User: The target is a DUF4440 domain-containing protein from Enterobacterales.

Target sequence: MLIDTLIDLEQSLHFDKRNNREWLESILHPDFKEIARSGRMVTRAETIESLANEMSPQPLLSFDYRLALVEEKCALLNYQTSQVDGSQAALRASMWVLTDAGHWQLFFHQGTPTAEVD

Starting minibinder: EASEEERKELEELFSQQIEELQRKDREEGSKELRTLVKLAKEILELYRKGKIKSKRFRKYLKALRRN

Co-folded model of the target and the binder:
């Protein structure tokens, strides 16, 4: 199912695979940008350098995924992340676009810190 | 809030999922799968200590079953 495909791609950025520069260049759209948890706009190049240079990347727990297929080649993925103890909780939105070659690429991402806890 | 019996049932279901992940790790062996097993064990430990509420624990169980 499409949602499972996009979740797998999203989670590749939550585990050690995000250190792989070649992988990042393959799944990040050429015009990719994101808004960091701090509220700062981050460019594709900045994201790649930050992730590829992480020392001892900690896995990010993600859950409660929801998919909205805005149109055939444009998908909005919403989900939540946190540490296992619930700290550093964030609500997240990712826009994935399907290229003519049939590969999904991440076009936009935003993570927003949340005080919403159990 | 979950009863003591409900908590024990959740722990058992979660433990079964960890065993399933460990079996997959033995068959395929991947860094990602080993990381997921380690994370799942940490989650279970925290739940047993009362550090994670049952509602959140159910969400984690659902996330593990997808993989």
């Amino acid at each position: 199912m499409l949602i499972d495909t996009l979740i797998d791609l999203e989670q590749s950025l939550h585990f050690d695979k995000r250190n792989n520069r070649e992988w990042l260049e393959s799944i990040l759209h050429p015009d990719f940008k994101e808004i960091a948890r701090s509220g700062r706009m981050v460019t594709r190049a900045e994201t790649i350098e930050s992730l590829a240079n992480e020392m001892s990347p900690q896995p990010l727990l993600s859950f409660d995924y929801r998919l909205a297929l805005v149109e055939e080649k444009c998908a909005l993925l919403n989900y939540q992340t946190s540490q296992v103890d619930g700290s550093q909780a964030a609500l997240r939105a990712s826009m994935w676009v399907l290229t003519d070659a049939g590969h999904w690429q991440l076009f936009f991402h935003q993570g927003t810190p949340t005080a919403e806890v159990d | 809030e979950a009863s003591e019996e409900e908590r024990k049932e959740l722990e058992e279901l979660f433990s079964q999922q960890i065993e399933e992940l460990q079996r997959k790790d033995r068959e395929e062996g991947s860094k990602e799968l080993r990381t997921l097993v380690k994370l799942a064990k940490e989650i279970l430990e925290l739940y047993r200590k009362g550090k994670i509420k049952s509602k959140r624990f159910r969400k984690y169980l659902k996330a593990l079953r997808r993989n």

Reply: All structures and outcomes here are computed predictions, plausible but unconfirmed by measurement.

User: The first design changes the binder's K to E at position 31, in helix 2, where lysine forms a salt bridge with the target's D16. Is that bad news for binding?

Reply: No, predicted binding is about the same, so the starting design remains the current lead. E31 puts a negative charge beside D16, and the binder's R56 loses some contact with the target's D118. The bridge to D16 seems dispensable.

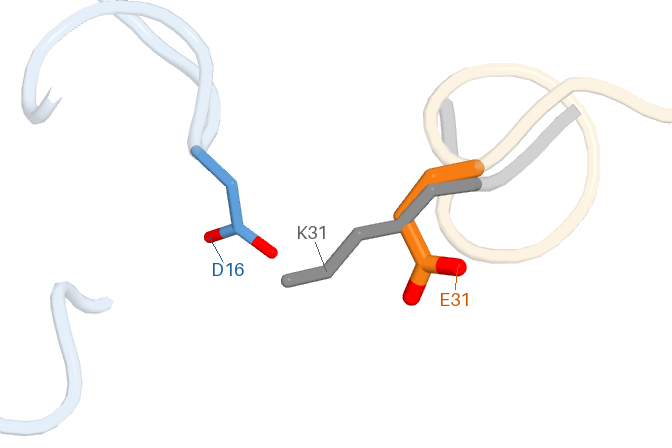
K to E at position 31 near the target's D16, with the old side chain gray, the new one orange and target residues blue. The close-ups each come from a single predicted structure, whose polar contacts are dashed; only those that persist from model to model count as bonds in the text.

User: What's the verdict on E to K at position 32? This helix 2 glutamate only grazes the target's K17.

Reply: Favorable: predicted binding is far stronger, and this becomes the current lead. K32 hydrogen-bonds to the target's Q11 and rests against Q11 and F15, while the binder's L36 also gains contact with F15. Lysine probably fits because it offers both a hydrogen-bond donor and a hydrocarbon stem to cover the ring.

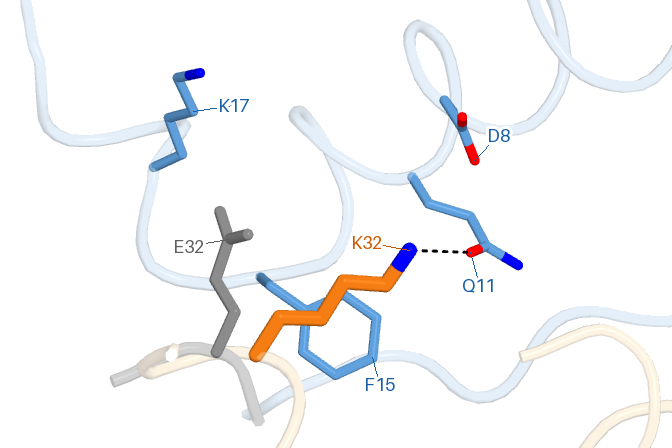
E to K at position 32, with the target's D8, Q11, F15 and K17.

User: What happens to affinity with K to R at position 55, a helix 3 residue touching the target's D118?

Reply: Predicted affinity holds steady, and the current lead keeps K55. Arginine touches D118 too, so one long, positive side chain apparently serves as well as the other.

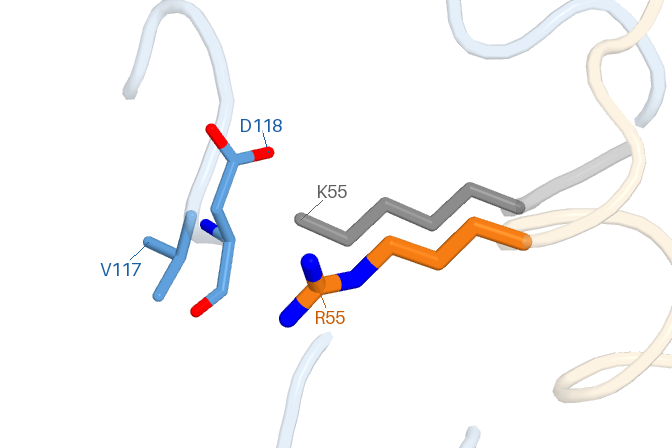
K to R at position 55, with the target's V117 and D118.

User: Take L to M at position 46, R to Y at 56 and R to Y at 66. In helix 2, L46 touches the target's V84 and D85. In helix 3, R56 meets the target's S82, G86 and D118, and R66 its D4 and I7. Is this bad news?

Reply: Yes, predicted binding suffers badly, and the changes are dropped. The binder cannot be placed reliably, so its new contacts are unknown. Tyrosines cannot replace the arginines' salt bridges to D118 and D4, which may matter, but no single change can be blamed.

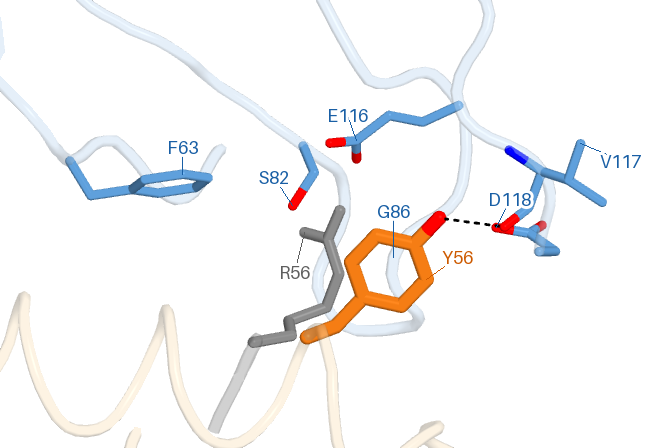
R to Y at position 56, with target residues including S82, G86 and D118.

User: What's the verdict on K to Y at position 32, I to M at 52 and K to E at 53? K32 engages the target's Q11 and F15. In the binder's loop, I52 brushes the target's V84 and K53 touches its D118.

Reply: Unfavorable: modelled binding is far weaker, so the current lead stands. No dependable arrangement emerges. Losing lysine at 32 or bringing an acid near D118 could hurt, though these effects aren't separated.

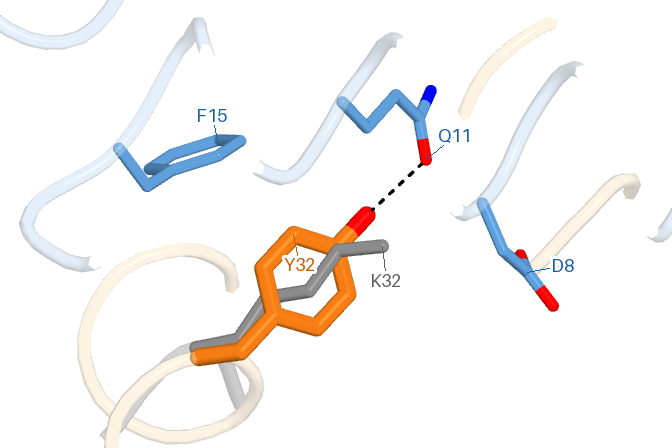
K to Y at position 32, with the target's D8, Q11 and F15.

User: What happens to affinity with L to F at position 36, where helix 2 leans on the target's F15?

Reply: Predicted affinity falls, and L36 stays. Phenylalanine still meets F15, and the binder's K32 even gains a salt bridge to the target's D8. The contacts don't explain the loss, though the rigid ring may fit less comfortably.

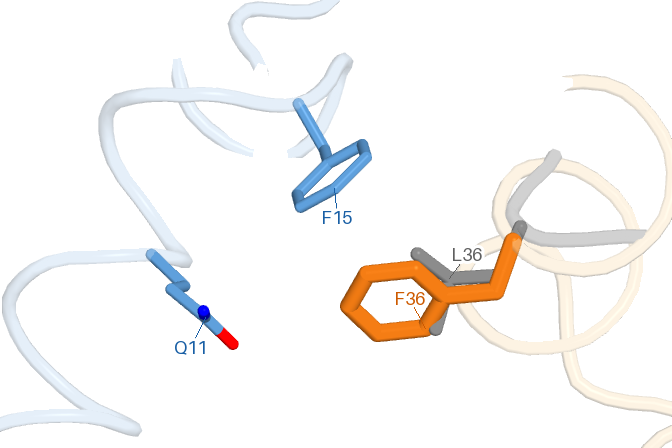
L to F at position 36, with the target's Q11 and F15.

User: Is E to Q at position 42 bad news? That helix 2 glutamate lies against the target's V84.

Reply: No, the prediction is neutral, and the current lead keeps E42. Glutamine only skims V84, so neither the charge nor the closer contact looks essential in this design.

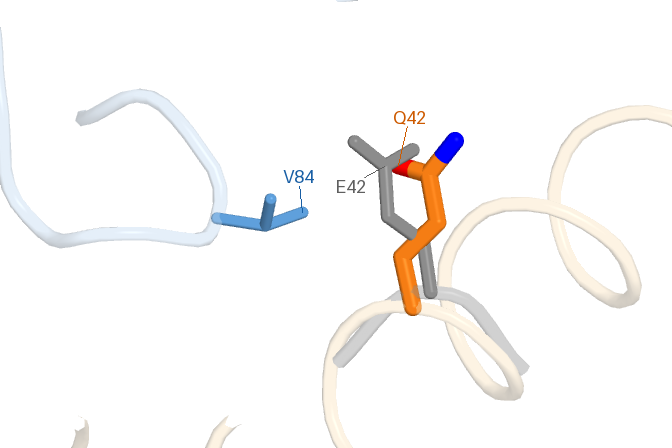
E to Q at position 42, beside the target's V84.

User: What's the verdict on E to S at position 28, L to M at 39 and I to L at 52? E28, in helix 1, has no lasting target contact. L39, in helix 2, touches the target's P59 and V84, and the loop's I52 just reaches V84.

Reply: Favorable: predicted binding is stronger, and all three changes enter the current lead. S28 makes no steady contact, M39 adds the target's F15 and L61 to leucine's partners, and L52 settles against the target's D85. The binder's K53 leaves the target's D118, and binder Y60 loses its hydrogen bond to V84's backbone. Flexible methionine may cover the hydrophobic patch better, but this design alone cannot assign credit.

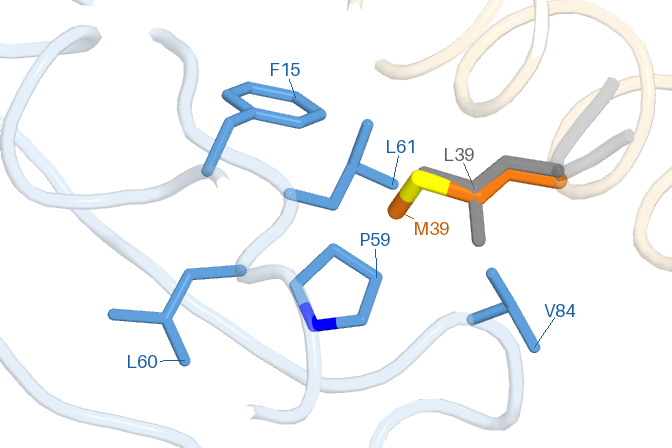
L to M at position 39, with the target's F15, P59, L60, L61 and V84.

User: How does affinity respond to E to I at position 11, R to V at 56 and Y to F at 60? E11, in helix 1, has no steady target partner. R56 touches the target's G86 and pairs with its D118. Y60, in helix 3, lies on the target's L61, F63 and V84, hydrogen-bonding to its S82 and Q83 backbone.

Reply: Predicted affinity falls sharply, so none is kept. I11 finds no partner, V56 touches the target's V117, and F60 retains only L61 and F63. The binder's K59 gains a hydrogen bond to D118's backbone, while its R66 loses salt bridges to the target's D4 and D8. The missing tyrosine hydroxyl is a plausible cause, though it isn't isolated.

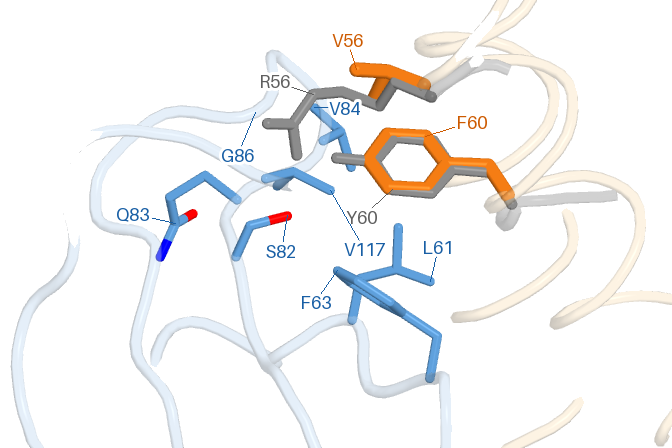
Y to F at position 60 and R to V at 56, with target residues including L61, F63, S82, Q83 and V117.

User: Is E to Q at position 42 bad news in the current lead, where glutamate only brushes the target's V84?

Reply: Yes, predicted binding suffers greatly, and E42 stays. Glutamine brushes V84 just as lightly, so the contacts offer no explanation. The same change was neutral earlier, which suggests that tolerance may not transfer between designs.

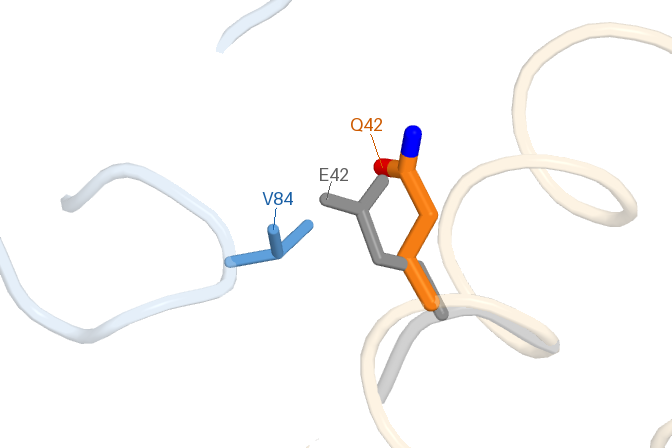
E to Q at position 42, with the target's V84.

User: What's the verdict on M to I at position 39, where methionine spans the target's F15, P59, L61 and V84?

Reply: Unfavorable: computed binding is weaker, and M39 stays. Isoleucine reaches only P59, although the binder's Y60 regains its hydrogen bond to V84's backbone. A shorter, branched side chain apparently cannot span the patch, so reach seems to matter alongside hydrophobicity.

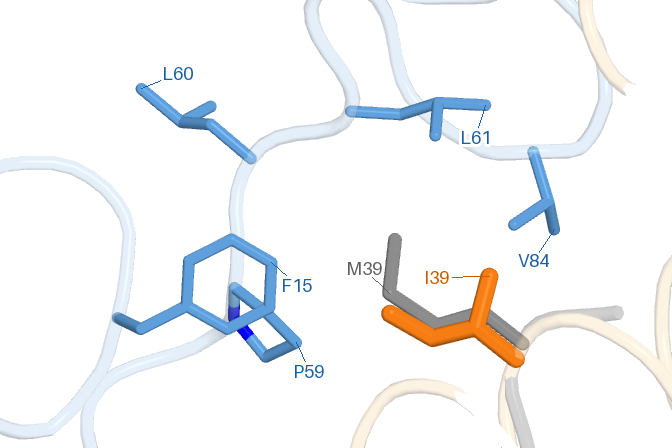
M to I at position 39, with the target's F15, P59, L60, L61 and V84.

User: What happens to affinity with Q to E at position 22, T to I at 35 and L to F at 36? Q22, in helix 1, has no stable target contact. In helix 2, T35 touches the target's F15 and P59, and L36 also meets F15.

Reply: Predicted affinity drops steeply, leaving the current lead in place. E22 makes no steady contact, I35 and F36 keep the same partners, and the binder's R66 loses its bridge to the target's D8. Extra bulk around F15 might shift the binder, but the contacts don't establish that.

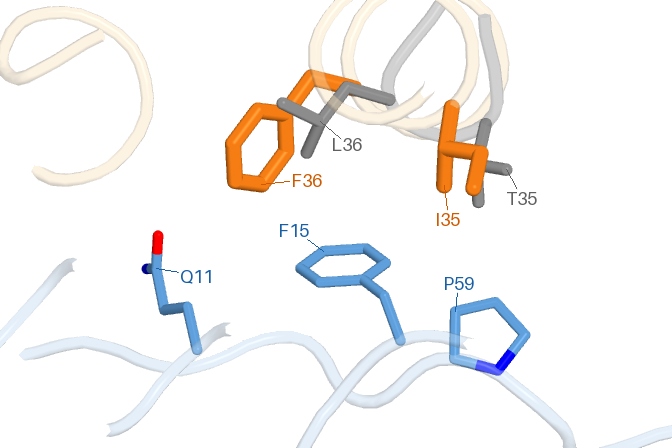
T to I at position 35 and L to F at 36, with the target's Q11, F15 and P59.

User: Consider K to G at position 32, T to D at 35 and R to L at 66. K32 meets the target's Q11 and F15, and T35 its F15 and P59. R66 pairs with the target's D4 and D8 and touches its I7. Bad news for binding?

Reply: Yes, predicted binding suffers severely, and the changes are discarded. There is no trustworthy bound structure to inspect. Any of them could contribute: glycine tends to destabilize helices, aspartate brings charge to a nonpolar patch, and leucine cannot form salt bridges.

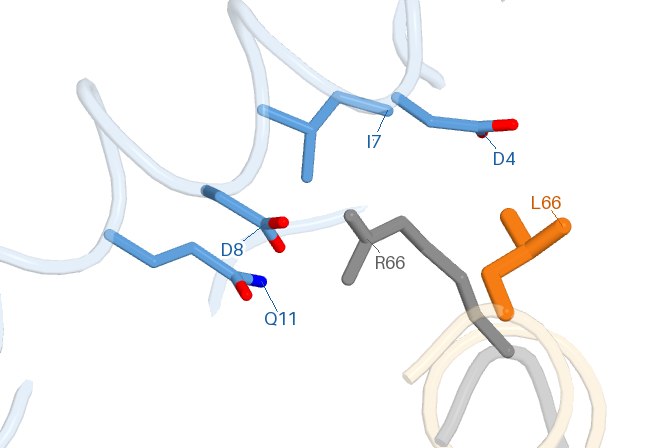
R to L at position 66, with the target's D4, I7, D8 and Q11.

User: What's the verdict on K to R at position 55 in the current lead, where lysine still touches the target's D118?

Reply: Indifferent: predicted binding hardly moves, and K55 stays. Arginine keeps the contact and adds a hydrogen bond to D118's backbone. That residue ends the target chain, where flexibility may make an extra bond worth little.

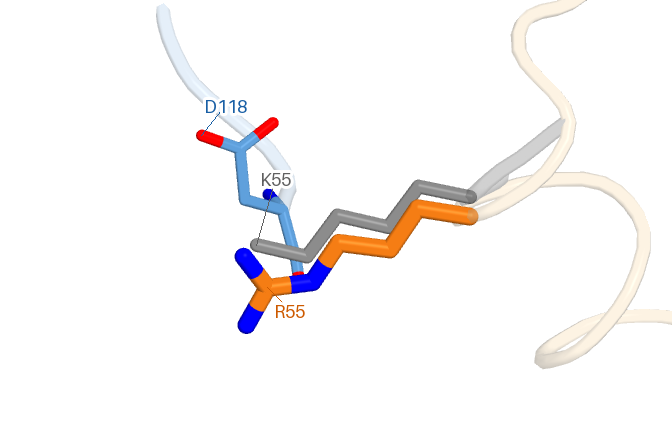
K to R at position 55, beside the target's D118.

User: What happens to affinity with R to V at position 56 alone? Arginine touches the target's G86 and forms a salt bridge with its D118.

Reply: Modelled affinity holds steady, and the current lead keeps R56. Valine meets the target's V117, while the binder's K59 gains a hydrogen bond to D118's backbone and its K55 loses contact with D118. The bridge appears replaceable, so the earlier loss involving V56 probably needed the change at 60 or 11, with 60 likelier because it sits at the interface.

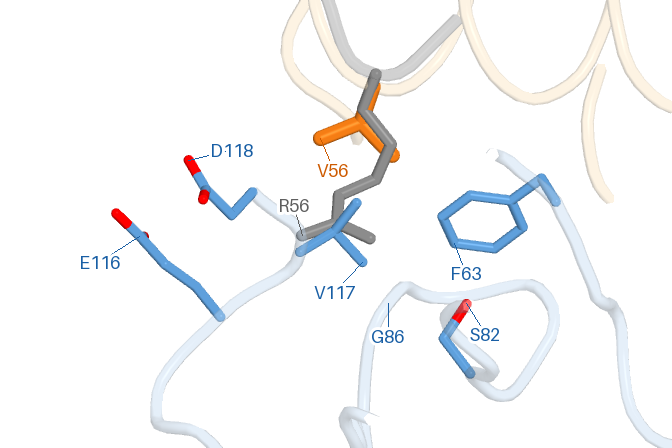
R to V at position 56, with target residues including G86, V117 and D118.

User: Is it bad news to combine L to R at position 46, K to H at 59 and Y to I at 60? L46 touches the target's V84 and D85. K59, in helix 3, lies on the target's F63 and pairs with its D64. Y60 engages the target's L61, F63 and S82 through V84.

Reply: Yes, binding is predicted to be far weaker, and nothing carries forward. The binder's placement becomes uncertain. Charge beside V84, a weakened pairing with D64 and the loss of tyrosine's ring and hydroxyl are all possible causes.

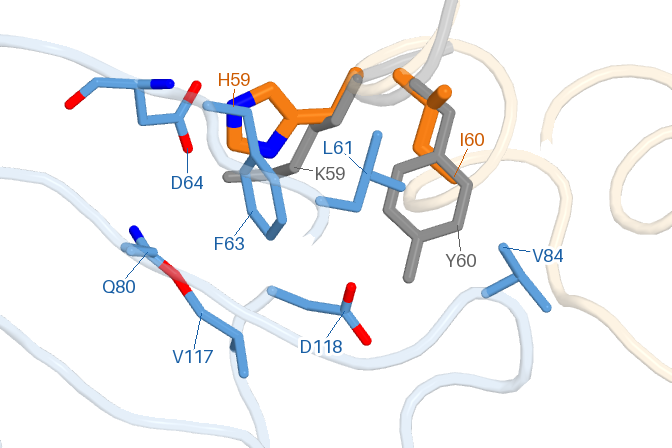
Y to I at position 60 and K to H at 59, overlaid on the current lead's pose, with target residues including L61, F63, D64 and V84.

User: What's the verdict on L to F at position 36 alone in the current lead, where leucine rests on the target's F15?

Reply: Unfavorable: predicted binding weakens, and L36 stays. As before, F36 touches F15 and the binder's K32 gains a bridge to the target's D8. The repeat suggests leucine's shape fits better, although the contacts don't show why.

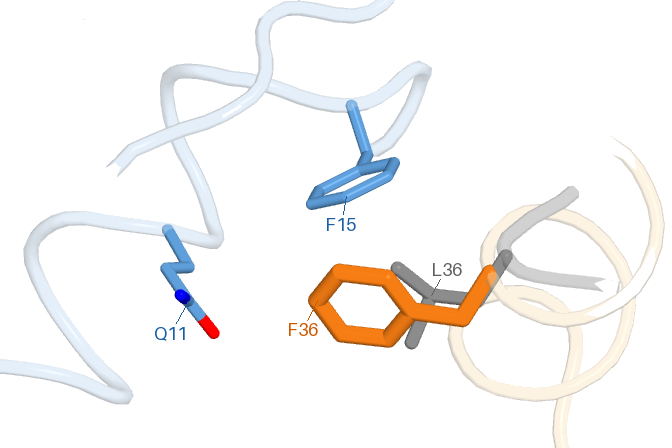
L to F at position 36, beside the target's Q11 and F15.

User: What happens to affinity with K to E at position 32, where lysine hydrogen-bonds to the target's Q11 and touches its F15?

Reply: Predicted affinity falls, so K32 stays. Glutamate still touches F15 but loses the bond to Q11, which the binder's R66 picks up. The binder's L36 and L52 also lose contact with the target's F15 and D85, respectively. Lysine therefore seems to help seat other parts of the binder.

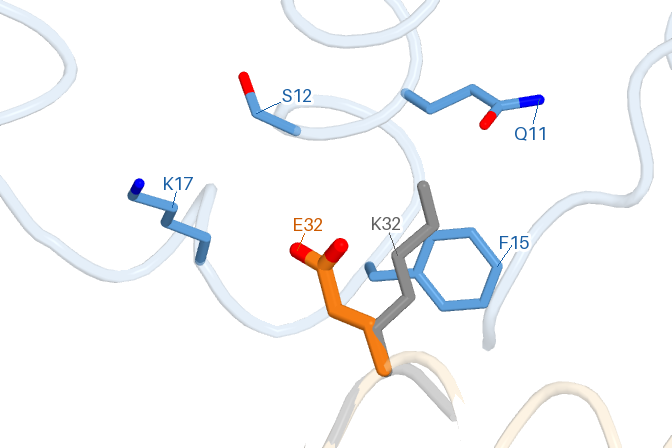
K to E at position 32, with the target's Q11, S12, F15 and K17.

User: Which design is best overall, and what does this target want from a binder?

Reply: The best is the current lead, predicted to bind far better than the start, with a confidently modelled interface. It carries E to S at position 28, E to K at 32, L to M at 39 and I to L at 52.

Its sequence is: EASEEERKELEELFSQQIEELQRKDRESGSKKLRTLVKMAKEILELYRKGKLKSKRFRKYLKALRRN

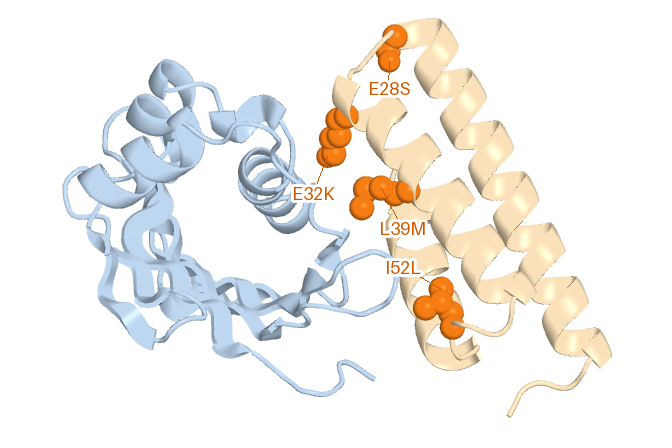
The final complex, with the target pale blue, the binder pale orange and side chains that differ from the start as orange spheres.

The predictions favor a binder that covers the target's hydrophobic F15, P59, L61, F63 and V84 while satisfying nearby polar groups. In helix 2, the clearest preferences are lysine at 32 for the target's Q11 and F15, leucine at 36 against F15, and long, flexible methionine at 39 across the patch. In helix 3, they appear to favor tyrosine at 60 for its ring and hydroxyl, lysine at 59 for the target's D64, and arginine at 66 for the target's D4 and D8. Those preferences, like threonine at 35 and leucine at 46 and 52, rest only on combined changes.

Binder positions 31, 55 and 56 tolerate the single changes tried, so not every salt bridge appears to carry weight. The predictions argue against glutamate at 32, phenylalanine at 36, isoleucine at 39 and, in the current lead, glutamine at 42, as well as against stripping several established contacts at once.